# A minibinder against a GntR family regulator

The starting design was a 68-residue minibinder with three helices, set against a GntR family transcriptional regulator from Kitasatospora aureofaciens.

Target: MIGFVLDGRSRVATYMQLVLQVKQALRVGLAQPGDQLPKVREVARALAINPNTVLKAYRELEHEGLAEGRPGVGTFLVGTLAGPSLQHQAELRAELVAWLDRARVAGLSRDDLSALIDTTVRAAFDAPTAVAARTTGGET

Starting design: SSSFVEMLRERFREMSREELSELIEQLKAFRDFFRALYEASGSEEFYFIAQNYFLMSKYALLVFREKN

A model of the two together, with the target as the first chain:
């Protein structure tokens, strides 16, 4: 069962903090397809937040194909997020750090980098094949 | 908070020592990856993600030590 923690100091919206925690748990195998998300009312009570915020998070997970509501029963995880091997992660991290250094030296601002990294990360984790297929067909 | 910690501890206790050790390494790798993204970009989402992986690794290590 997935539990949640909020960081009140974070500028990340509360519903997105919940979404990100579910995705992180799926990525590392702490949550799996078939697991039931905690009841909306239970989460809202435990975190002292509006139930509509929890509902918004669960709807976002459904929109991304990671969860499915079952009327009268609850919301269940139905998707998974693949994680790379430790060696692959180390290689990717080294490549990313080297690229970020080159981008900084080339004069990209922090805002430029933030936007580029955020877009790239979203494409890699939220729409795993659509971006790659579109790029291949995009005549570059 | 307490429900998050309790959920993590229960899940980690169900894992073998070998499985938990591999998970700890994976959690630390993700933490380091998103910390690097945060340091380069200043993105609050990357900071939040890295902190959550760090927290997970901390509780996993505590349970790992308990498995003697």

Helix 1 lay against the target's N-terminus and its loop around L30 and D35. Helix 2 reached the target's helical surface from L86 onward, while helix 3 covered target L20, Q21 and Q24. Every structure and binding outcome here was computed, not measured. The baseline means the best design at the time, and residues belong to the binder unless marked as the target's.

## Aromatic contacts across the helices

In round 1, the predicted outcome of S1Q+F4L for target engagement was a loss. S1 had grazed target V5, and F4 had rested on target G3, F4 and V5. The variant could not be placed reliably, so any role for the missing ring was an inference.

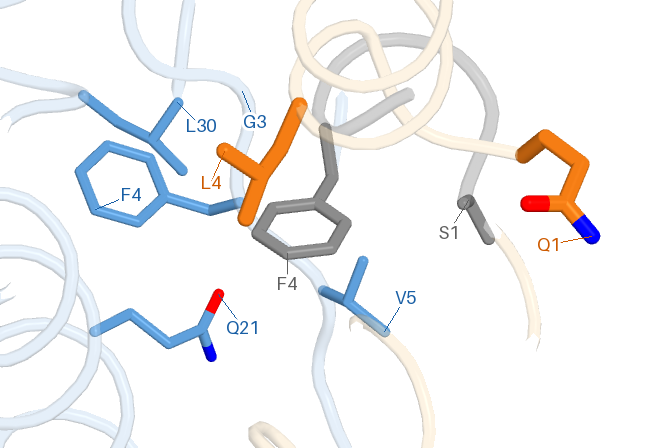
S1Q+F4L near target G3, F4 and V5, with old side chains gray, new ones orange and target residues blue. Dashes in these pictures mark polar contacts in a single prediction; the discussion ignores those that don't recur across predictions.

Round 2 compared R11I+F48M+Y53R with the baseline, and the baseline was by far the better predicted binder. R11 had formed a salt bridge with target D35, F48 had covered target L20 and Q21, and Y53 had met target Q24. No dependable pose emerged to show which change mattered.

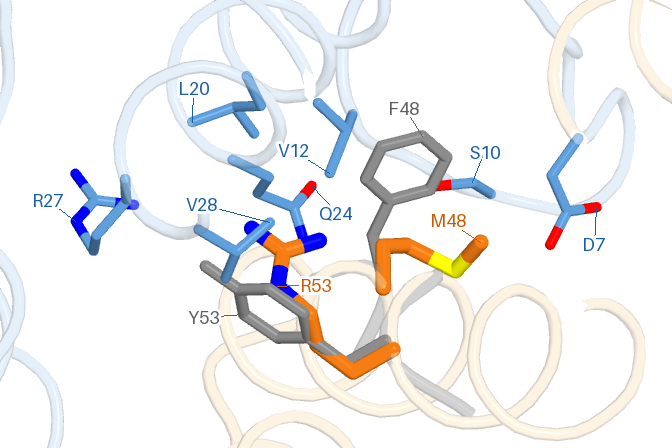
F48M+Y53R laid onto the earlier pose, near target L20 and Q24.

In round 3, the computed effect of F4L+F33M+E45N on binding was strongly negative. F4 had faced the target's N-terminus, F33 target L92, R93 and L96, and E45 target V12. Removing rings from separate patches may have loosened both, but the new placement was uncertain.

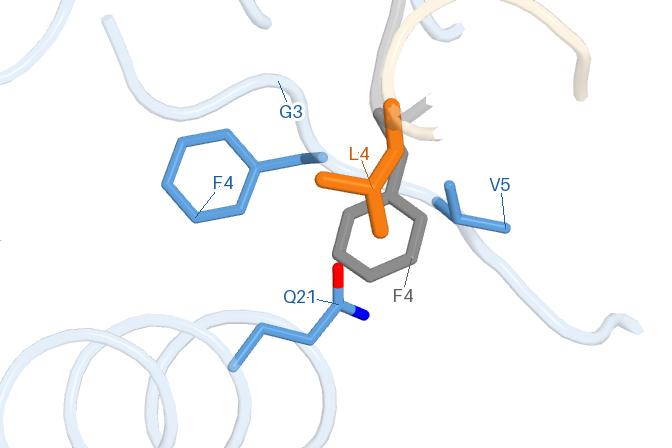
F4L beside target G3, F4 and V5.

## Helices 2 and 3 on the target's helical surfaces

The predicted outcome of F30L+N52I in round 4 was a large improvement. F30 had touched target R27, V28, P84 and Q89, whereas L30 met target R93. I52 traded asparagine's hydrogen bond to target Q24 for packing against target L20, Q21 and Q24, plausibly burying more nonpolar surface. F33 and A36 also gained target V97. Neither substitution was isolated, and both entered the baseline.

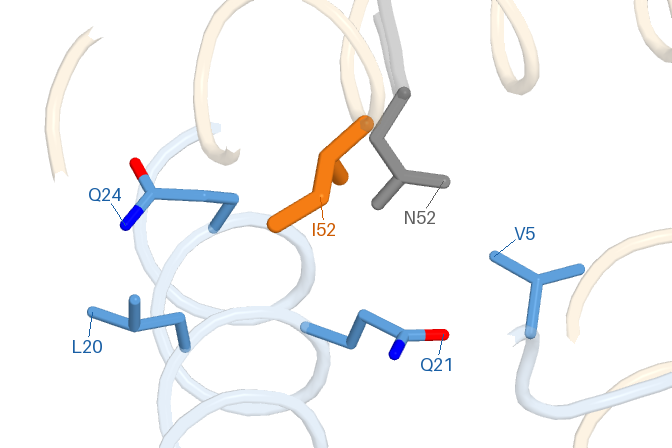
N52I among target L20, Q21 and Q24.

Between the baseline and L37F+A40Q in round 5, the better predicted binder was the baseline. F37 pressed on target L100, which leucine had only brushed, but Q40 kept little of alanine's contact there, and A36 lost target V97. The added bulk may have fitted poorly.

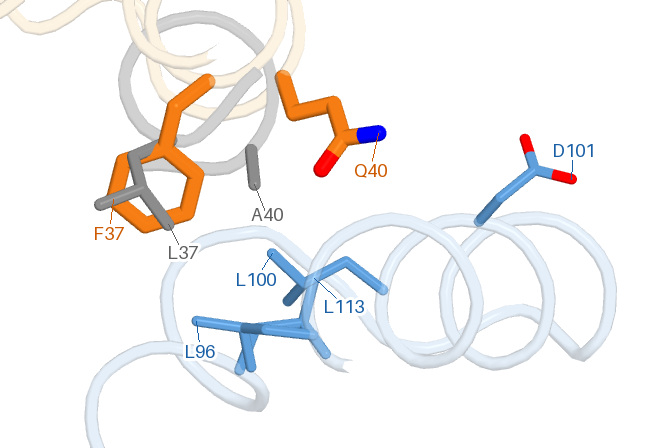
L37F+A40Q near target L96 and L100.

In round 6, the modelled effect of S3A+E22K+E44R on binding was negative. Positions 3 and 22 had little or no contact before or after. Position 44 stayed against target R11 but now shared its positive charge, suggesting repulsion.

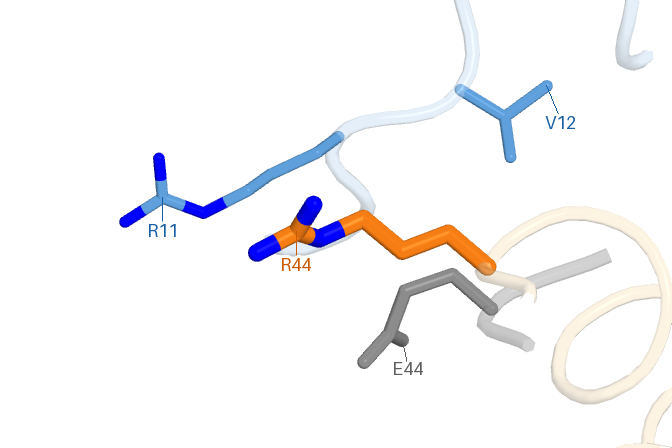
E44R beside target R11 and V12.

## The target's N-terminal loops

The predicted outcome of F4I+M7R+E45M in round 7 was a large loss. In the baseline, F4 lay against target F4 and P38, M7 against target A31 and D35, and E45 against target L20. With no trustworthy pose for the variant, the cause stayed open.

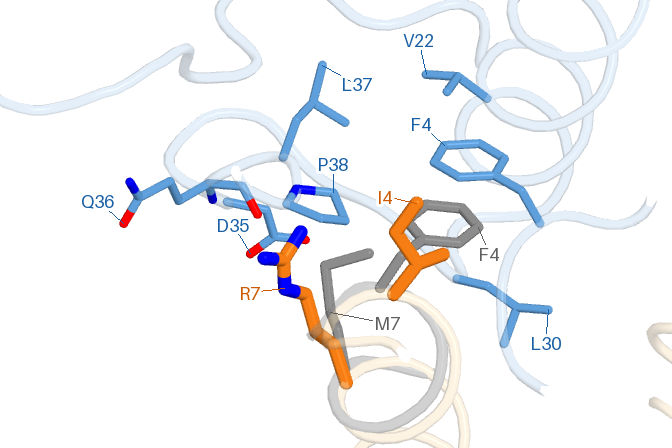
F4I+M7R laid onto the earlier pose, near target F4, D35 and P38.

Round 8 set M7I+F12L+E44D against the baseline, and the variant was the better predicted binder. D44 formed a salt bridge with target R11, which glutamate had merely touched. L12 kept target L30 and added target I2, which L8 and R9 also reached, while I7 largely withdrew from target A31 and D35. A benefit from charge pairing would fit round 6, though the credit could not be divided. This became the baseline.

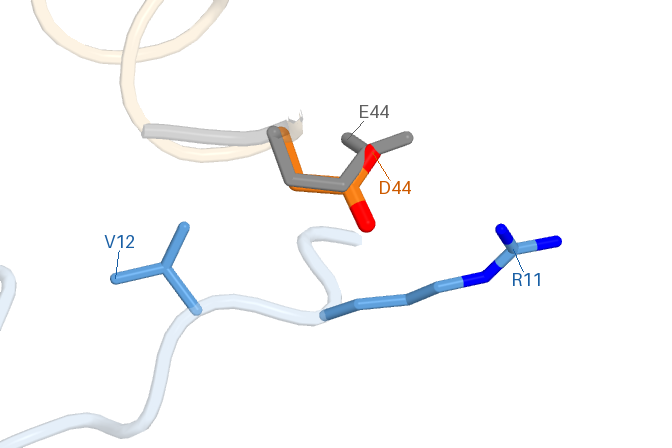
E44D beside target R11 and V12.

In round 9, the computed effect of S2P+L8V+Q26L on binding was about neutral, and the baseline stayed. P2 gave up serine's contacts with target P38 and E42, and V8 kept target L30 but lost target I2 and A31. Position 26 remained on target L86. The contacts did not explain why these losses cost so little.

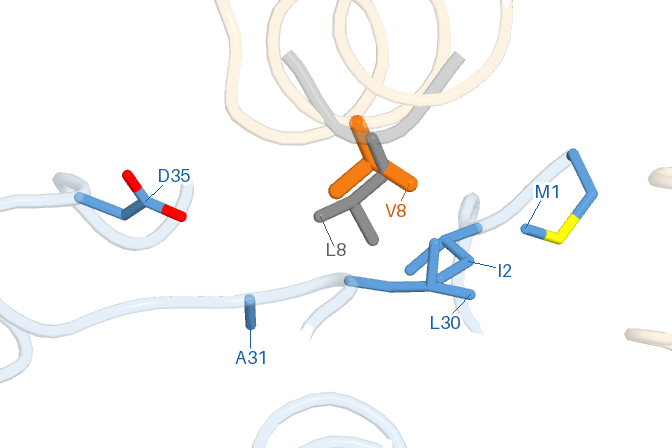
L8V near target I2, L30 and A31.

## Helix 3 around target L20 and Q24

For predicted engagement, the outcome of A36I+E45D+Y53N in round 10 was a loss. Positions 36 and 45 kept their partners, target V97 and L20. Y53 had hydrogen-bonded to target Q24 and leaned on target V28, whereas N53 only skimmed that glutamine, probably lacking the reach.

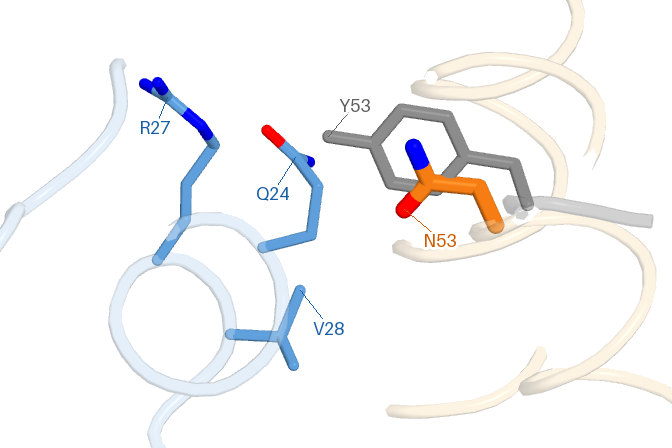
Y53N near target Q24 and V28.

Of the baseline and L8I+I49V+Y59D in round 11, neither was predicted to bind clearly better, so the baseline stood. I8 lost target I2 and A31, while V49 retained target L20 and Q24. Where tyrosine had rested on target I2, D59 hydrogen-bonded to the backbone of target M1 and I2, perhaps compensating.

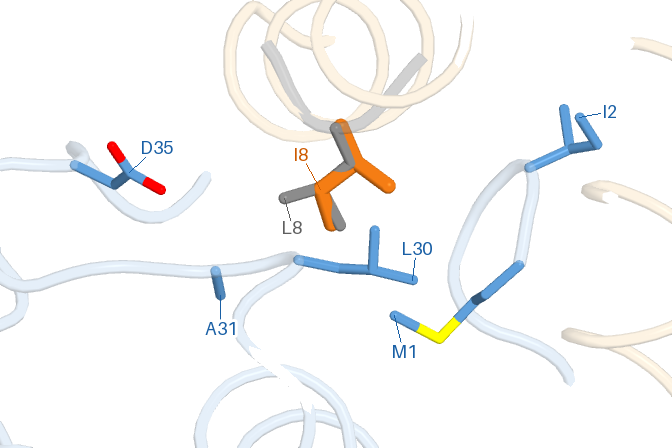
L8I near target I2, L30 and A31.

In round 12, the modelled effect of I49F+Y59H on binding was strongly negative. F49 still met target L20 and Q24, and position 59 shifted from target I2 to M1. Since the smaller V49 had been tolerated, crowding by the ring was plausible, though the contacts did not establish it.

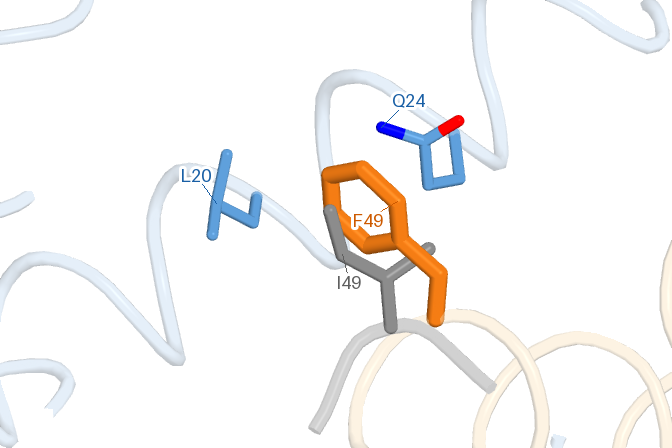
I49F against target L20 and Q24.

## Helix 1 and the edges of the interface

The predicted outcome of F4M+L12Y+A36R in round 13 was a loss. F4 had nestled among target A31, D35, Q36, L37, P38 and L77, but M4 lay on target G3 and F4 instead. Y12 lost target I2, and R36 exchanged target V97 for a salt bridge with target D101. That pairing apparently did not repay the lost packing.

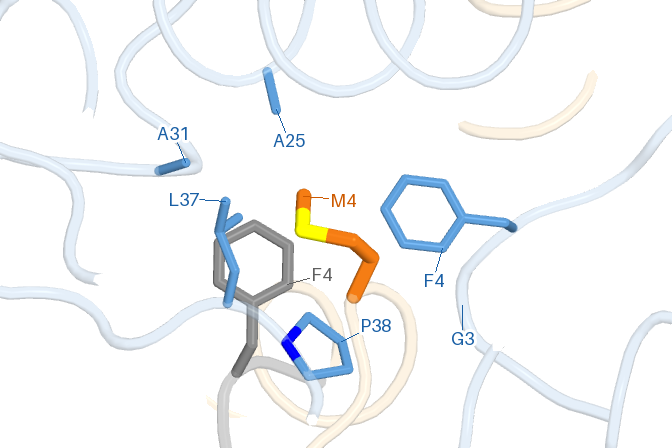
F4M near target G3, F4 and P38, with the old binder laid onto the new pose.

Round 14 compared V5Y+E25K with the baseline, and neither was the clearly better predicted binder. Y5 left target I2 but reached target F4 and hydrogen-bonded to target Q21, possibly an even trade. Position 25 had no lasting contact either way. The baseline was kept.

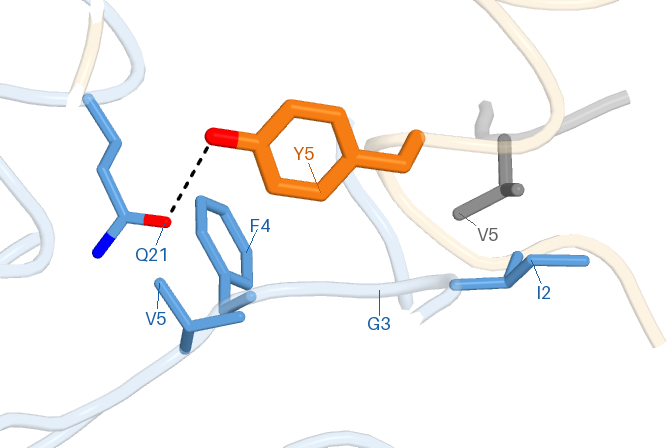
V5Y near target I2, F4 and Q21.

In round 15, the computed effect of S3G+L55R on binding was roughly neutral. Position 3 stayed off the target, and R55 met target V5 more fully than leucine had, without evident benefit. Neither substitution was carried forward.

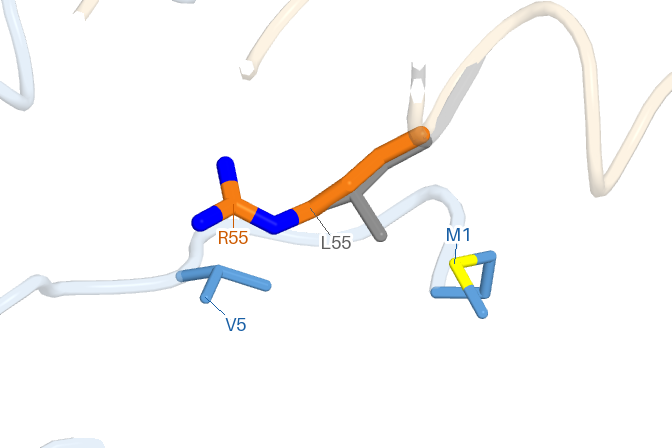
L55R near target M1 and V5.

The predicted outcome of R11Y+L37Y+E45Q in round 16 was a large loss. R11 had paired with target D35 and hydrogen-bonded to the backbone of target L30, L37 had grazed target L100, and E45 had touched target L20. Tyrosine cannot form that salt bridge, a possible cause, but the variant had no reliable placement.

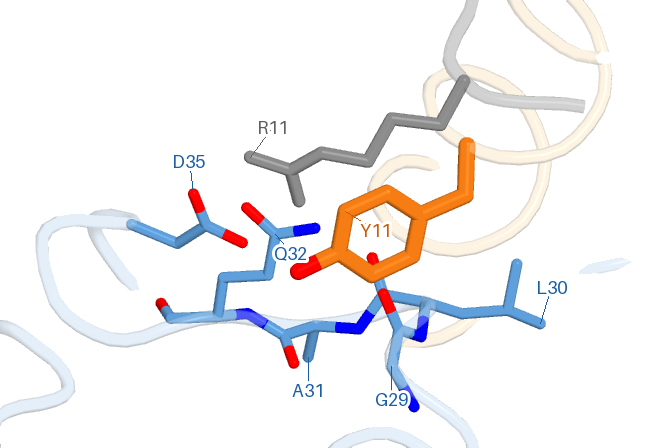
R11Y laid onto the earlier pose, near target L30, Q32 and D35.

Between the baseline and F4Q+M56N in round 17, the baseline was much the better predicted binder. Of the ring's partners, Q4 retained only target P38. N56 met target I2 and L30 in place of methionine's partners, target Q24 and A25. Polar amides probably replaced these hydrophobic side chains poorly.

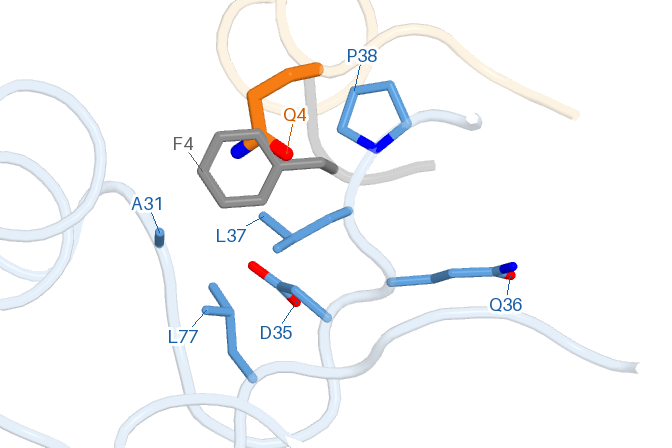
F4Q near target A31, L37, P38 and L77.

## What the target wants from a binder

The best design was the round 8 baseline, M7I+F12L+F30L+E44D+N52I relative to the start. It was predicted to bind far better than the starting design, with a confidently modelled interface.

Final design: SSSFVEILRERLREMSREELSELIEQLKALRDFFRALYEASGSDEFYFIAQIYFLMSKYALLVFREKN

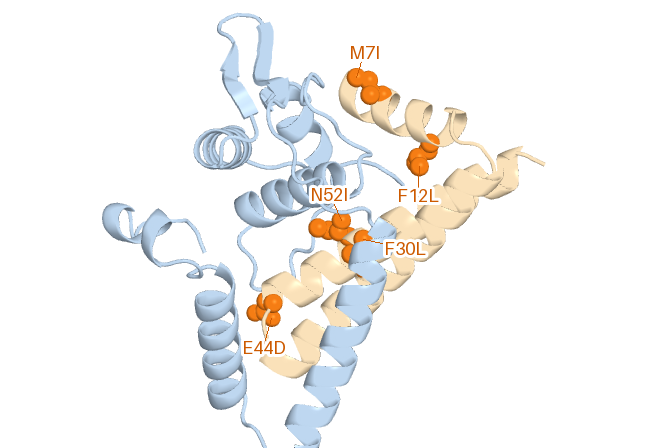
The whole final complex, with the target pale blue, the binder pale orange and side chains that differ from the start as orange spheres.

On helix 1, the predictions favored phenylalanine at position 4, in the pocket around target L37 and P38, and arginine at 11, facing target D35. On helix 2, they favored a nonpolar face of L30, F33 and A36 against target R93, L96 and V97. On helix 3, they favored hydrophobic F48, I49, I52 and M56 along the target helix bearing L20 and Q24, together with a hydrogen-bonding Y53, E45 beside target L20, and an acidic D44 at target R11. Positions 8 and 55 tolerated the substitutions tried.

The predictions argued against removing the rings at 4 or 53, losing the charge at 11, placing a positive charge at 44, and adding bulk at 36, 37, 40 or 49. Because substitutions always came in groups, each of these preferences remained an inference.